# Editing a minibinder against a Rhizobium histidine kinase

Target, a histidine kinase from Rhizobium, possibly a single domain: MGMMKADIDIANISEERGKQLAALARLVTYAREVAEELGVDDARDKLDIALSTLVHELNVTMLSVRRL

Starting minibinder, 80 residues: SEKLEKGERLLEQFQTELKRRVEAGESSEKIREYIKTTLKSIKEEVKGDDEAEQLFINFVAEQSQEYIGYASEFAKILLQ

Structure prediction before any mutation:
Amino acid sequence: MGMMKADIDIANISEERGKQLAALARLVTYAREVAEELGVDDARDKLDIALSTLVHELNVTMLSVRRL
Amino acid sequence: SEKLEKGERLLEQFQTELKRRVEAGESSEKIREYIKTTLKSIKEEVKGDDEAEQLFINFVAEQSQEYIGYASEFAKILLQ
């Protein structure tokens, strides 16, 4: 009984984290597009690095949810 | 599974062709369109098979780190 509730709580927390990571990835994507349009190449490059990290985090979160 | 084997083949073909286009100096706009349309199609081919979907997600994450300048396109594929 308590173990089943804990599993549900873990899945809900992981789902919420996934939604937050997705929202952050969308914001970083937009910021990257603006930096590129403004010609701020160093900022764009750093935002691309951050975005590749967020893609990795999305993958990890998706793996955690699937394993639950 | 059939979807897993097909997914593996299609992703290998995508990886080879993406490399060719980048090395040939295709414009970023053309490369982004290729990533978008091709990975959307492959995503549909693997849909419904958990192992094939996981292969796809892992592959996209790997490509995002290999081609950092196209990370936004790979992110969009995962977010759709």

The site lay on the target's helices. One stretch ran from A22 to E33. The other ran from D48 to R66 and included the nonpolar I49, L51, V55, L58, M62 and L63. The starting binder met them mainly through helices 3 and 4 and the adjoining loops.

All structures and changes in binding here were computed rather than measured, with each variant judged by how a structure prediction model rated its interface. Each candidate was made from the best design so far, called the parent.

## Candidate 1: A61→Q, I68→V and L79→Q

Predicted binding was weaker with these edits, and they were dropped. Binder Q61 added packing against target V55 and H56, and V68 kept the contacts of I68. However, binder L79 had rested on target A22 and R26, with a backbone hydrogen bond to R26, whereas Q79 only grazed them. Losing that nonpolar contact may have mattered, although no edit was tested alone.

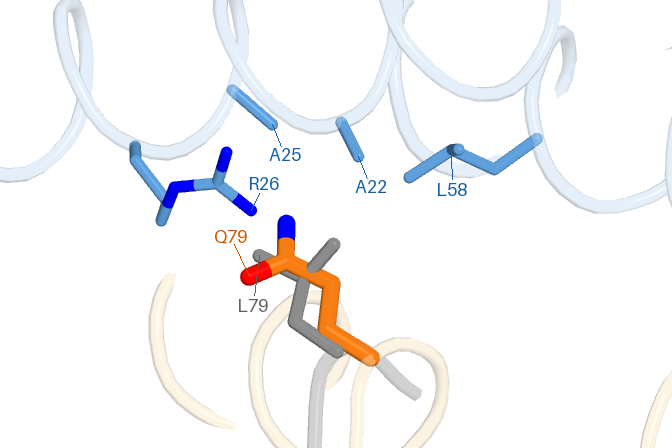
L79→Q beside target A22, A25, R26 and L58, with the old side chain gray, the new one orange and target residues blue. Throughout, dashed lines are the polar contacts of just the one model drawn; the text follows the consensus of the predictions, so the two can differ.

## Candidate 2: L79→Y

Tyrosine in this terminal loop left the modelled interface about as good, and the parent stayed. It kept leucine's contacts and added target A25, while binder A75 lost its packing on target L51. The position appeared to have room for a ring.

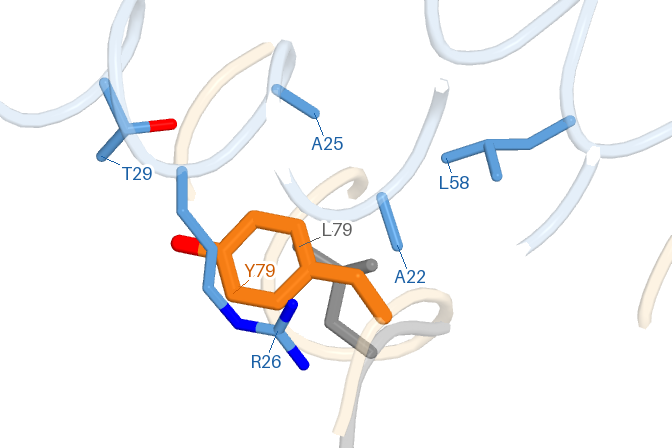
L79→Y near target A22, A25, R26, T29 and L58.

## Candidate 3: G69→P

The modelled interface improved with proline, and this candidate became the parent. Both glycine and proline only brushed target R32 and D48, so contacts did not explain the gain. Proline restricts the backbone and may have steadied the binder's loop before helix 4.

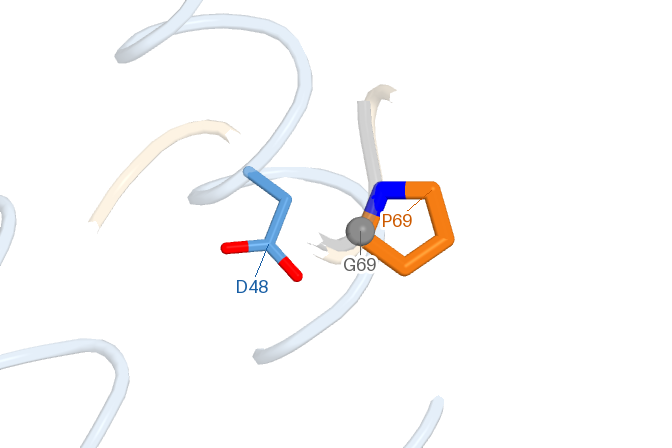
G69→P near target D48.

## Candidate 4: S72→F

This helix 4 edit was predicted to be very harmful and was discarded. Serine had scarcely met the target, whereas phenylalanine pressed against its T29, R32 and E33. More contact was no benefit here, perhaps because a bulky nonpolar ring suited this polar, charged patch poorly.

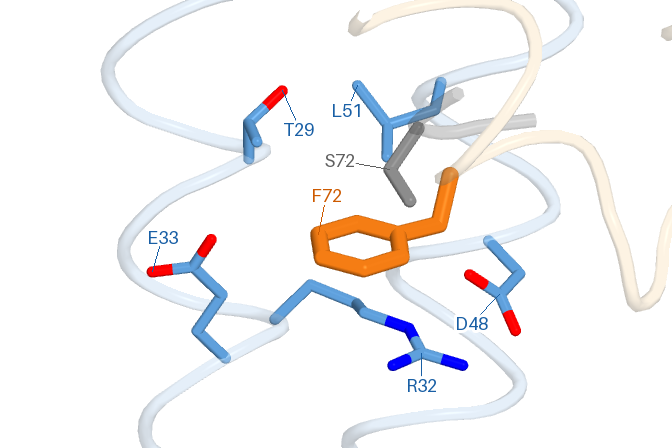
S72→F among target T29, R32, E33, D48 and L51.

## Candidate 5: N58→S, K76→R and L78→F

Together these edits gave stronger predicted binding, and all were carried forward. Binder S58 gave up asparagine's hydrogen bond to target N59, and R76 made no lasting contact where lysine had made little. Binder L78 had only skimmed target V55, but F78 lay against V55, L58, N59 and M62. A larger ring reaching this mostly nonpolar patch was a plausible source of the gain, though this candidate alone could not establish that.

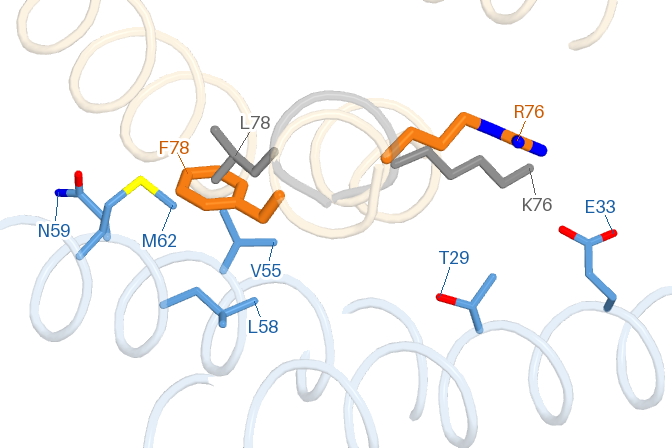
L78→F and K76→R with target T29, E33, V55, L58, N59 and M62.

## Candidate 6: S64→Y, S72→E and A75→W

The combination was far inferior by the score and was not kept. In the parent, binder S64 sat against target S52 and V55, A75 sat against target L51, and S72 made little contact. The variant could not be placed reliably on the target. Large rings may have overfilled close-fitting positions, but their effects could not be separated from the glutamate's.

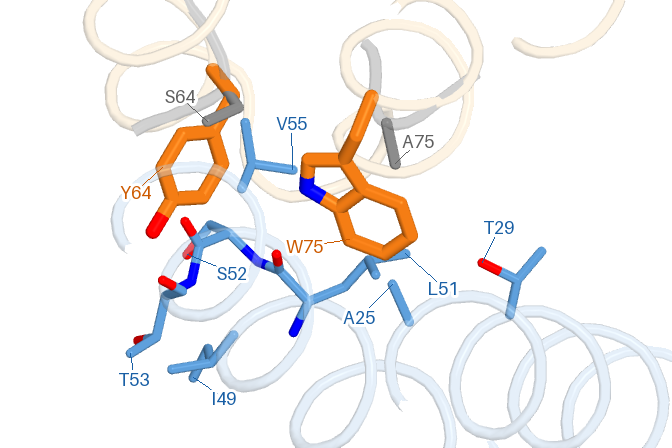
A75→W and S64→Y laid onto the parent's pose, near target residues including L51, S52 and V55.

## Candidate 7: D50→G, A71→H and S72→A

The modelled interface deteriorated sharply, so the parent was retained. Binder D50 had formed a salt bridge with target R66, A71 had nestled against target L51 and S52, and S72 had been peripheral. No dependable binding arrangement emerged. Loss of the charge pair and crowding at position 71 were both possible causes.

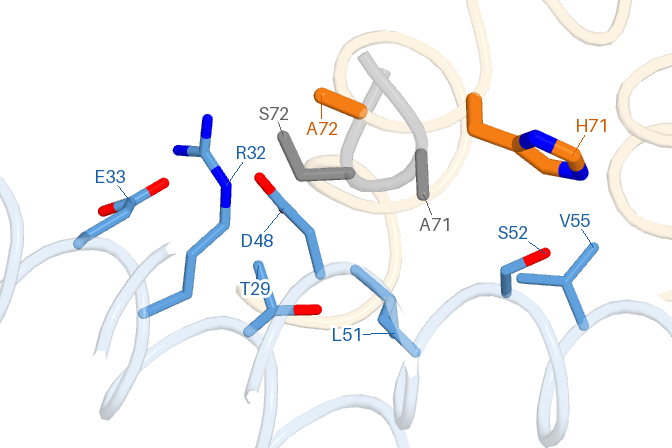
A71→H and S72→A near target residues including R32, D48, L51 and S52.

## Candidate 8: S64→I, I68→P and L79→N

Predicted binding became much weaker, and none of these edits survived. All three binder positions had packed against the target: 64 at S52 and V55, 68 at D48 and I49, and 79 at A22, A25 and R26. The new contacts were uncertain. A polar amide at 79 echoed candidate 1, but again it came with other edits.

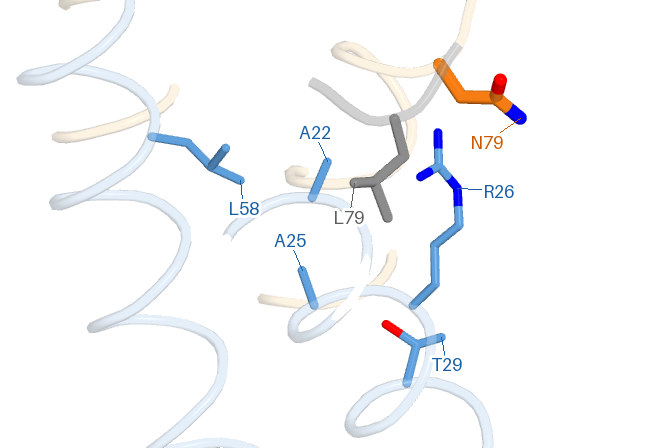
L79→N laid onto the parent's pose, beside target A22, A25, R26, T29 and L58.

## Candidate 9: A71→E

Glutamate alone made the design far inferior by the score, and alanine stayed. Binder A71 had fitted against target L51 and S52, whereas the variant had no trustworthy placement. The spot probably lacked room for a long, charged side chain, and nearby target D48 may have repelled it. A tight fit would also account for the outcome with histidine in candidate 7.

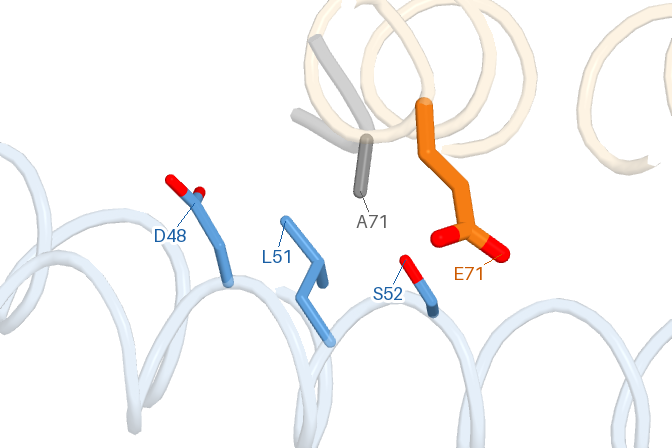
A71→E beside target D48, L51 and S52.

## Candidate 10: S58→A, I68→P and F78→L

These edits were predicted to be very harmful and were rejected. Binder position 58 still hardly reached target N59, and P68 still packed against target D48 and I49. The clearest change was at 78, where leucine exchanged the ring's broad packing for glancing contact with target V55 and M62. This supported a role for F78 without isolating it.

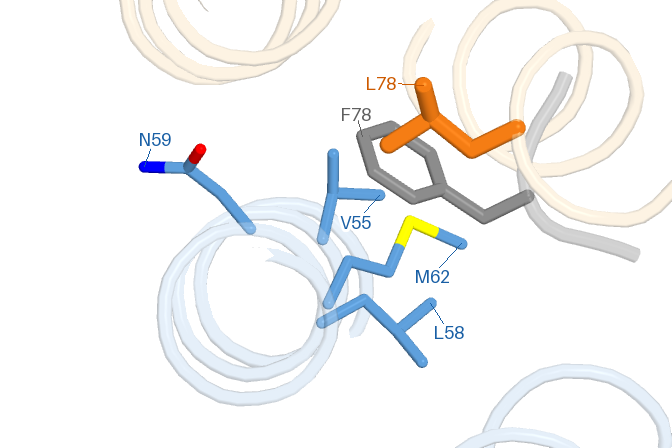
F78→L facing target V55, L58, N59 and M62.

## Candidate 11: S58→N

Restoring asparagine in helix 3 was predicted to be harmless but no help, so serine remained. Binder N58 regained the hydrogen bond to target N59, which serine had only brushed. This suggested that N58→S had contributed little to candidate 5.

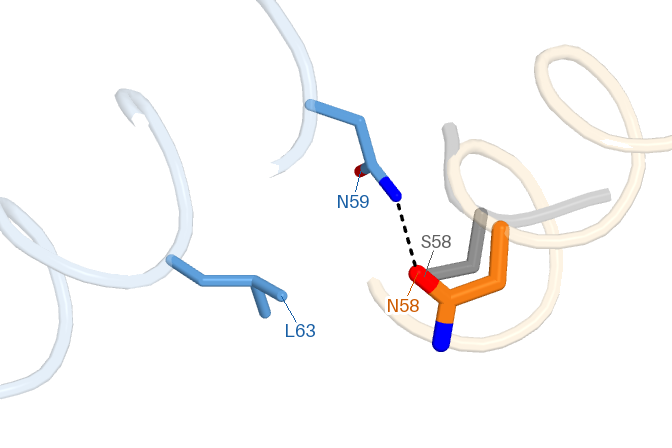
S58→N near target N59 and L63.

## Candidate 12: S58→A

With alanine at the same position, predicted binding was weaker, and the edit was dropped. Both side chains made only faint contact with target N59, so direct contacts left the loss unexplained. Since serine and asparagine fared alike, a polar group may have been preferred here.

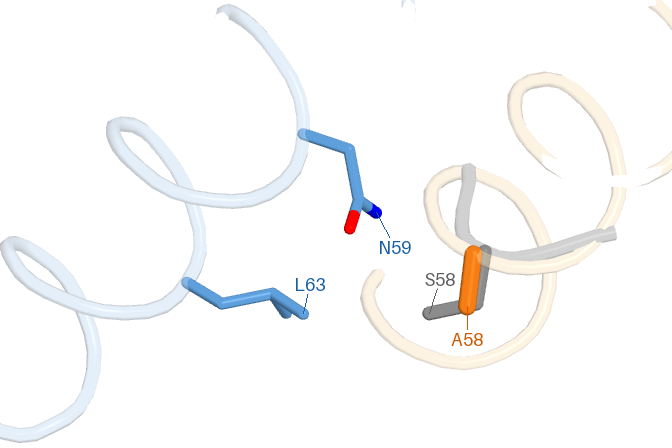
S58→A near target N59 and L63.

## Candidate 13: L79→F

Phenylalanine was superior by the score and entered the parent. Leucine had contacted target A22, A25 and R26, whereas the ring covered A25, R26 and T29 and gave up the backbone hydrogen bond. Elsewhere, binder S58 gained a hydrogen bond to target N59, while A75 and F78 lost packing on target L51 and N59, respectively.

The ring may have suited the nonpolar parts of its target neighbours. Tyrosine had brought no gain in an earlier parent, so either its hydroxyl or the surrounding sequence probably mattered.

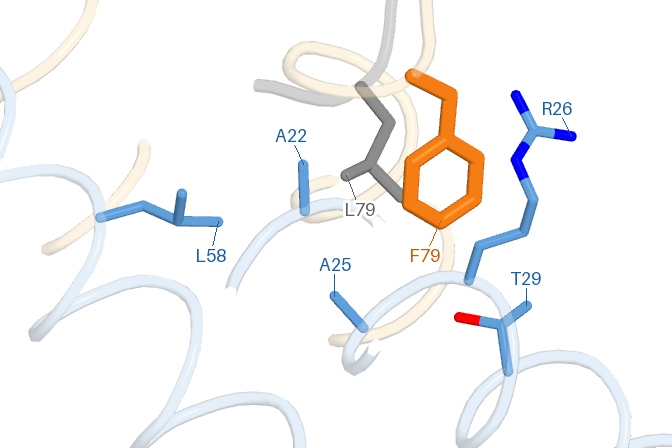
L79→F beside target A22, A25, R26, T29 and L58.

## Candidate 14: A75→L

The modelled interface deteriorated greatly with leucine, which was not kept. Alanine had lightly touched target T29, L51 and V55, while leucine packed against A25, L51 and V55. Meanwhile, binder F79 shifted from target T29 toward A22, and S58 lost its hydrogen bond. The added bulk seemed to disturb the fit elsewhere.

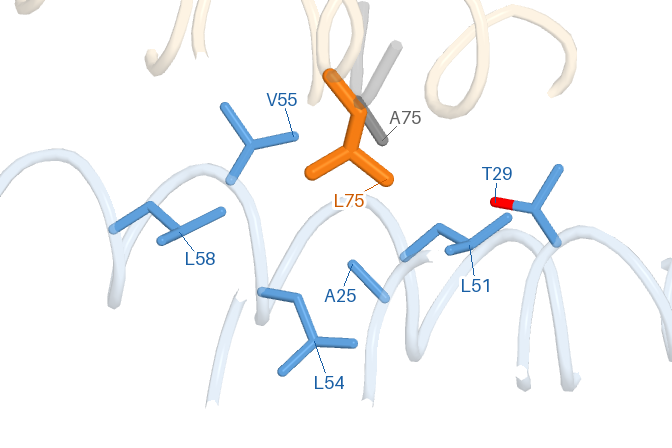
A75→L among target A25, T29, L51, L54, V55 and L58.

## Candidate 15: S64→A

Predicted binding was essentially unchanged, and the parent stood. Alanine met target S52 and V55 just as serine had, suggesting that this helix 3 position did not need a hydroxyl.

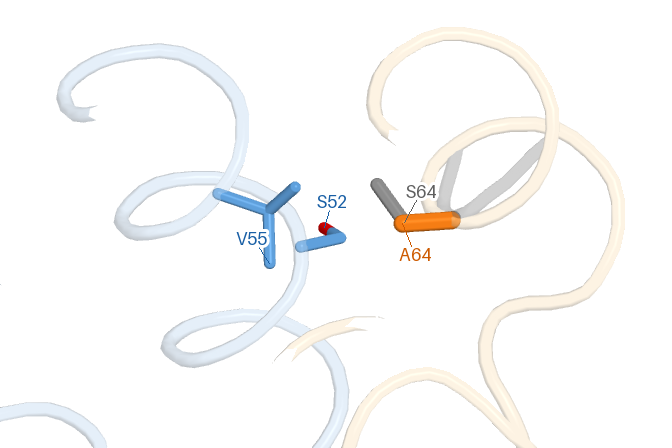
S64→A against target S52 and V55.

## Candidate 16: V60→L

This edit was neutral by the score and was not adopted. Valine and leucine both barely reached target V55, consistent with a marginal position. Binder F78 lost its packing on V55 without evident cost.

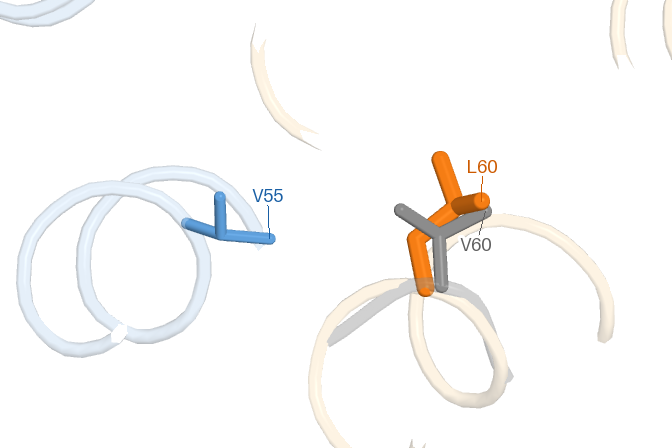
V60→L near target V55.

## Candidate 17: S58→Y, P69→A and F74→H

Much weaker predicted binding followed these edits, and the parent was kept. Binder S58 had hydrogen-bonded to target N59, while P69 and F74 had little target contact. The variant's pose was unreliable. Crowding at 58, a looser loop or poorer packing within the binder at 74 could each have contributed.

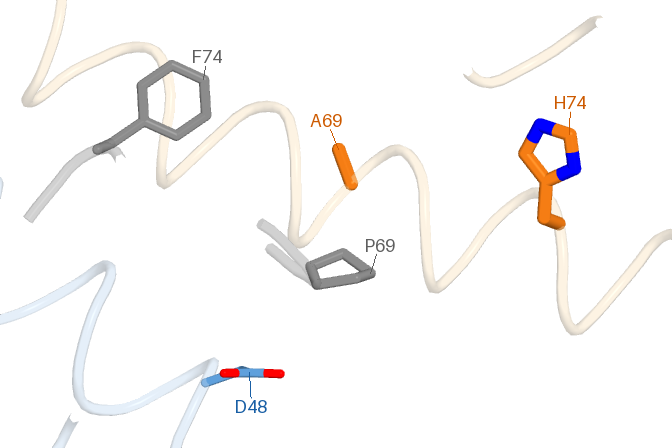
F74→H and P69→A laid onto the parent's pose, with target D48.

## Candidate 18: F78→R

Arginine was predicted to be strongly harmful and was discarded. Phenylalanine had covered target V55, L58 and M62, but arginine kept only L58 and added a hydrogen bond to N59. Binder E53 also lost its salt bridge, I57 its packing on target M62, and S58 its hydrogen bond. A charged side chain was apparently a poor substitute on this hydrophobic patch.

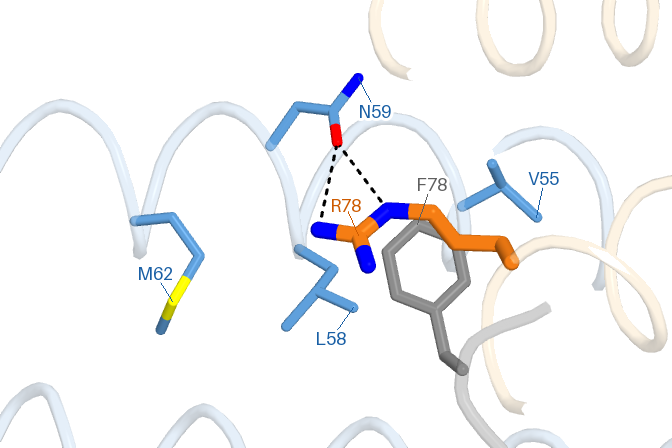
F78→R facing target V55, L58, N59 and M62.

## The final design

Candidate 13 was the best overall and far superior to the start by the score, with a confidently predicted interface. It carried N58→S, G69→P, K76→R, L78→F and L79→F.

Final sequence: SEKLEKGERLLEQFQTELKRRVEAGESSEKIREYIKTTLKSIKEEVKGDDEAEQLFISFVAEQSQEYIPYASEFARIFFQ

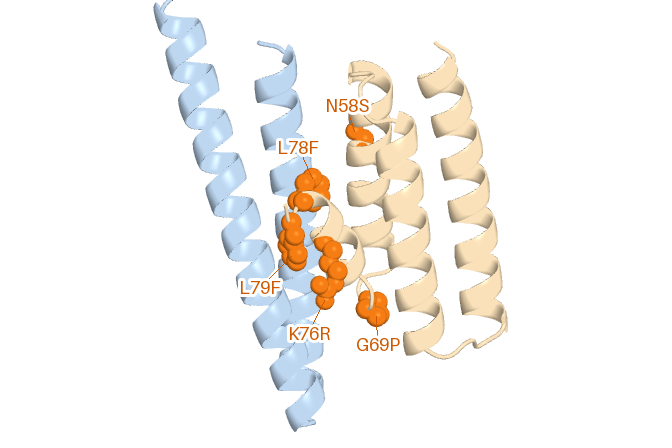
The final complex, with the target pale blue, the binder pale orange and side chains that differ from the start as orange spheres.

## What this target wanted from a binder

The predictions favored phenylalanine at binder position 78, over target V55, L58 and M62, and at 79, against target A25, R26 and T29. They also favored proline at 69, serine or asparagine at 58, and small side chains at 64, 71, 72 and 75.

Binder D50 and E53 paired with target R66, while Q54, I57, A61 and I68 packed along the target helix from D48 to L63. None of these was edited alone, so their requirements remained less certain.

The predictions disfavored glutamate at 71, arginine at 78, alanine at 58, and added bulk at 72 or 75, even when it created new contacts. Polar amides at 79 and proline at 68 also appeared only in inferior candidates, although always alongside other edits.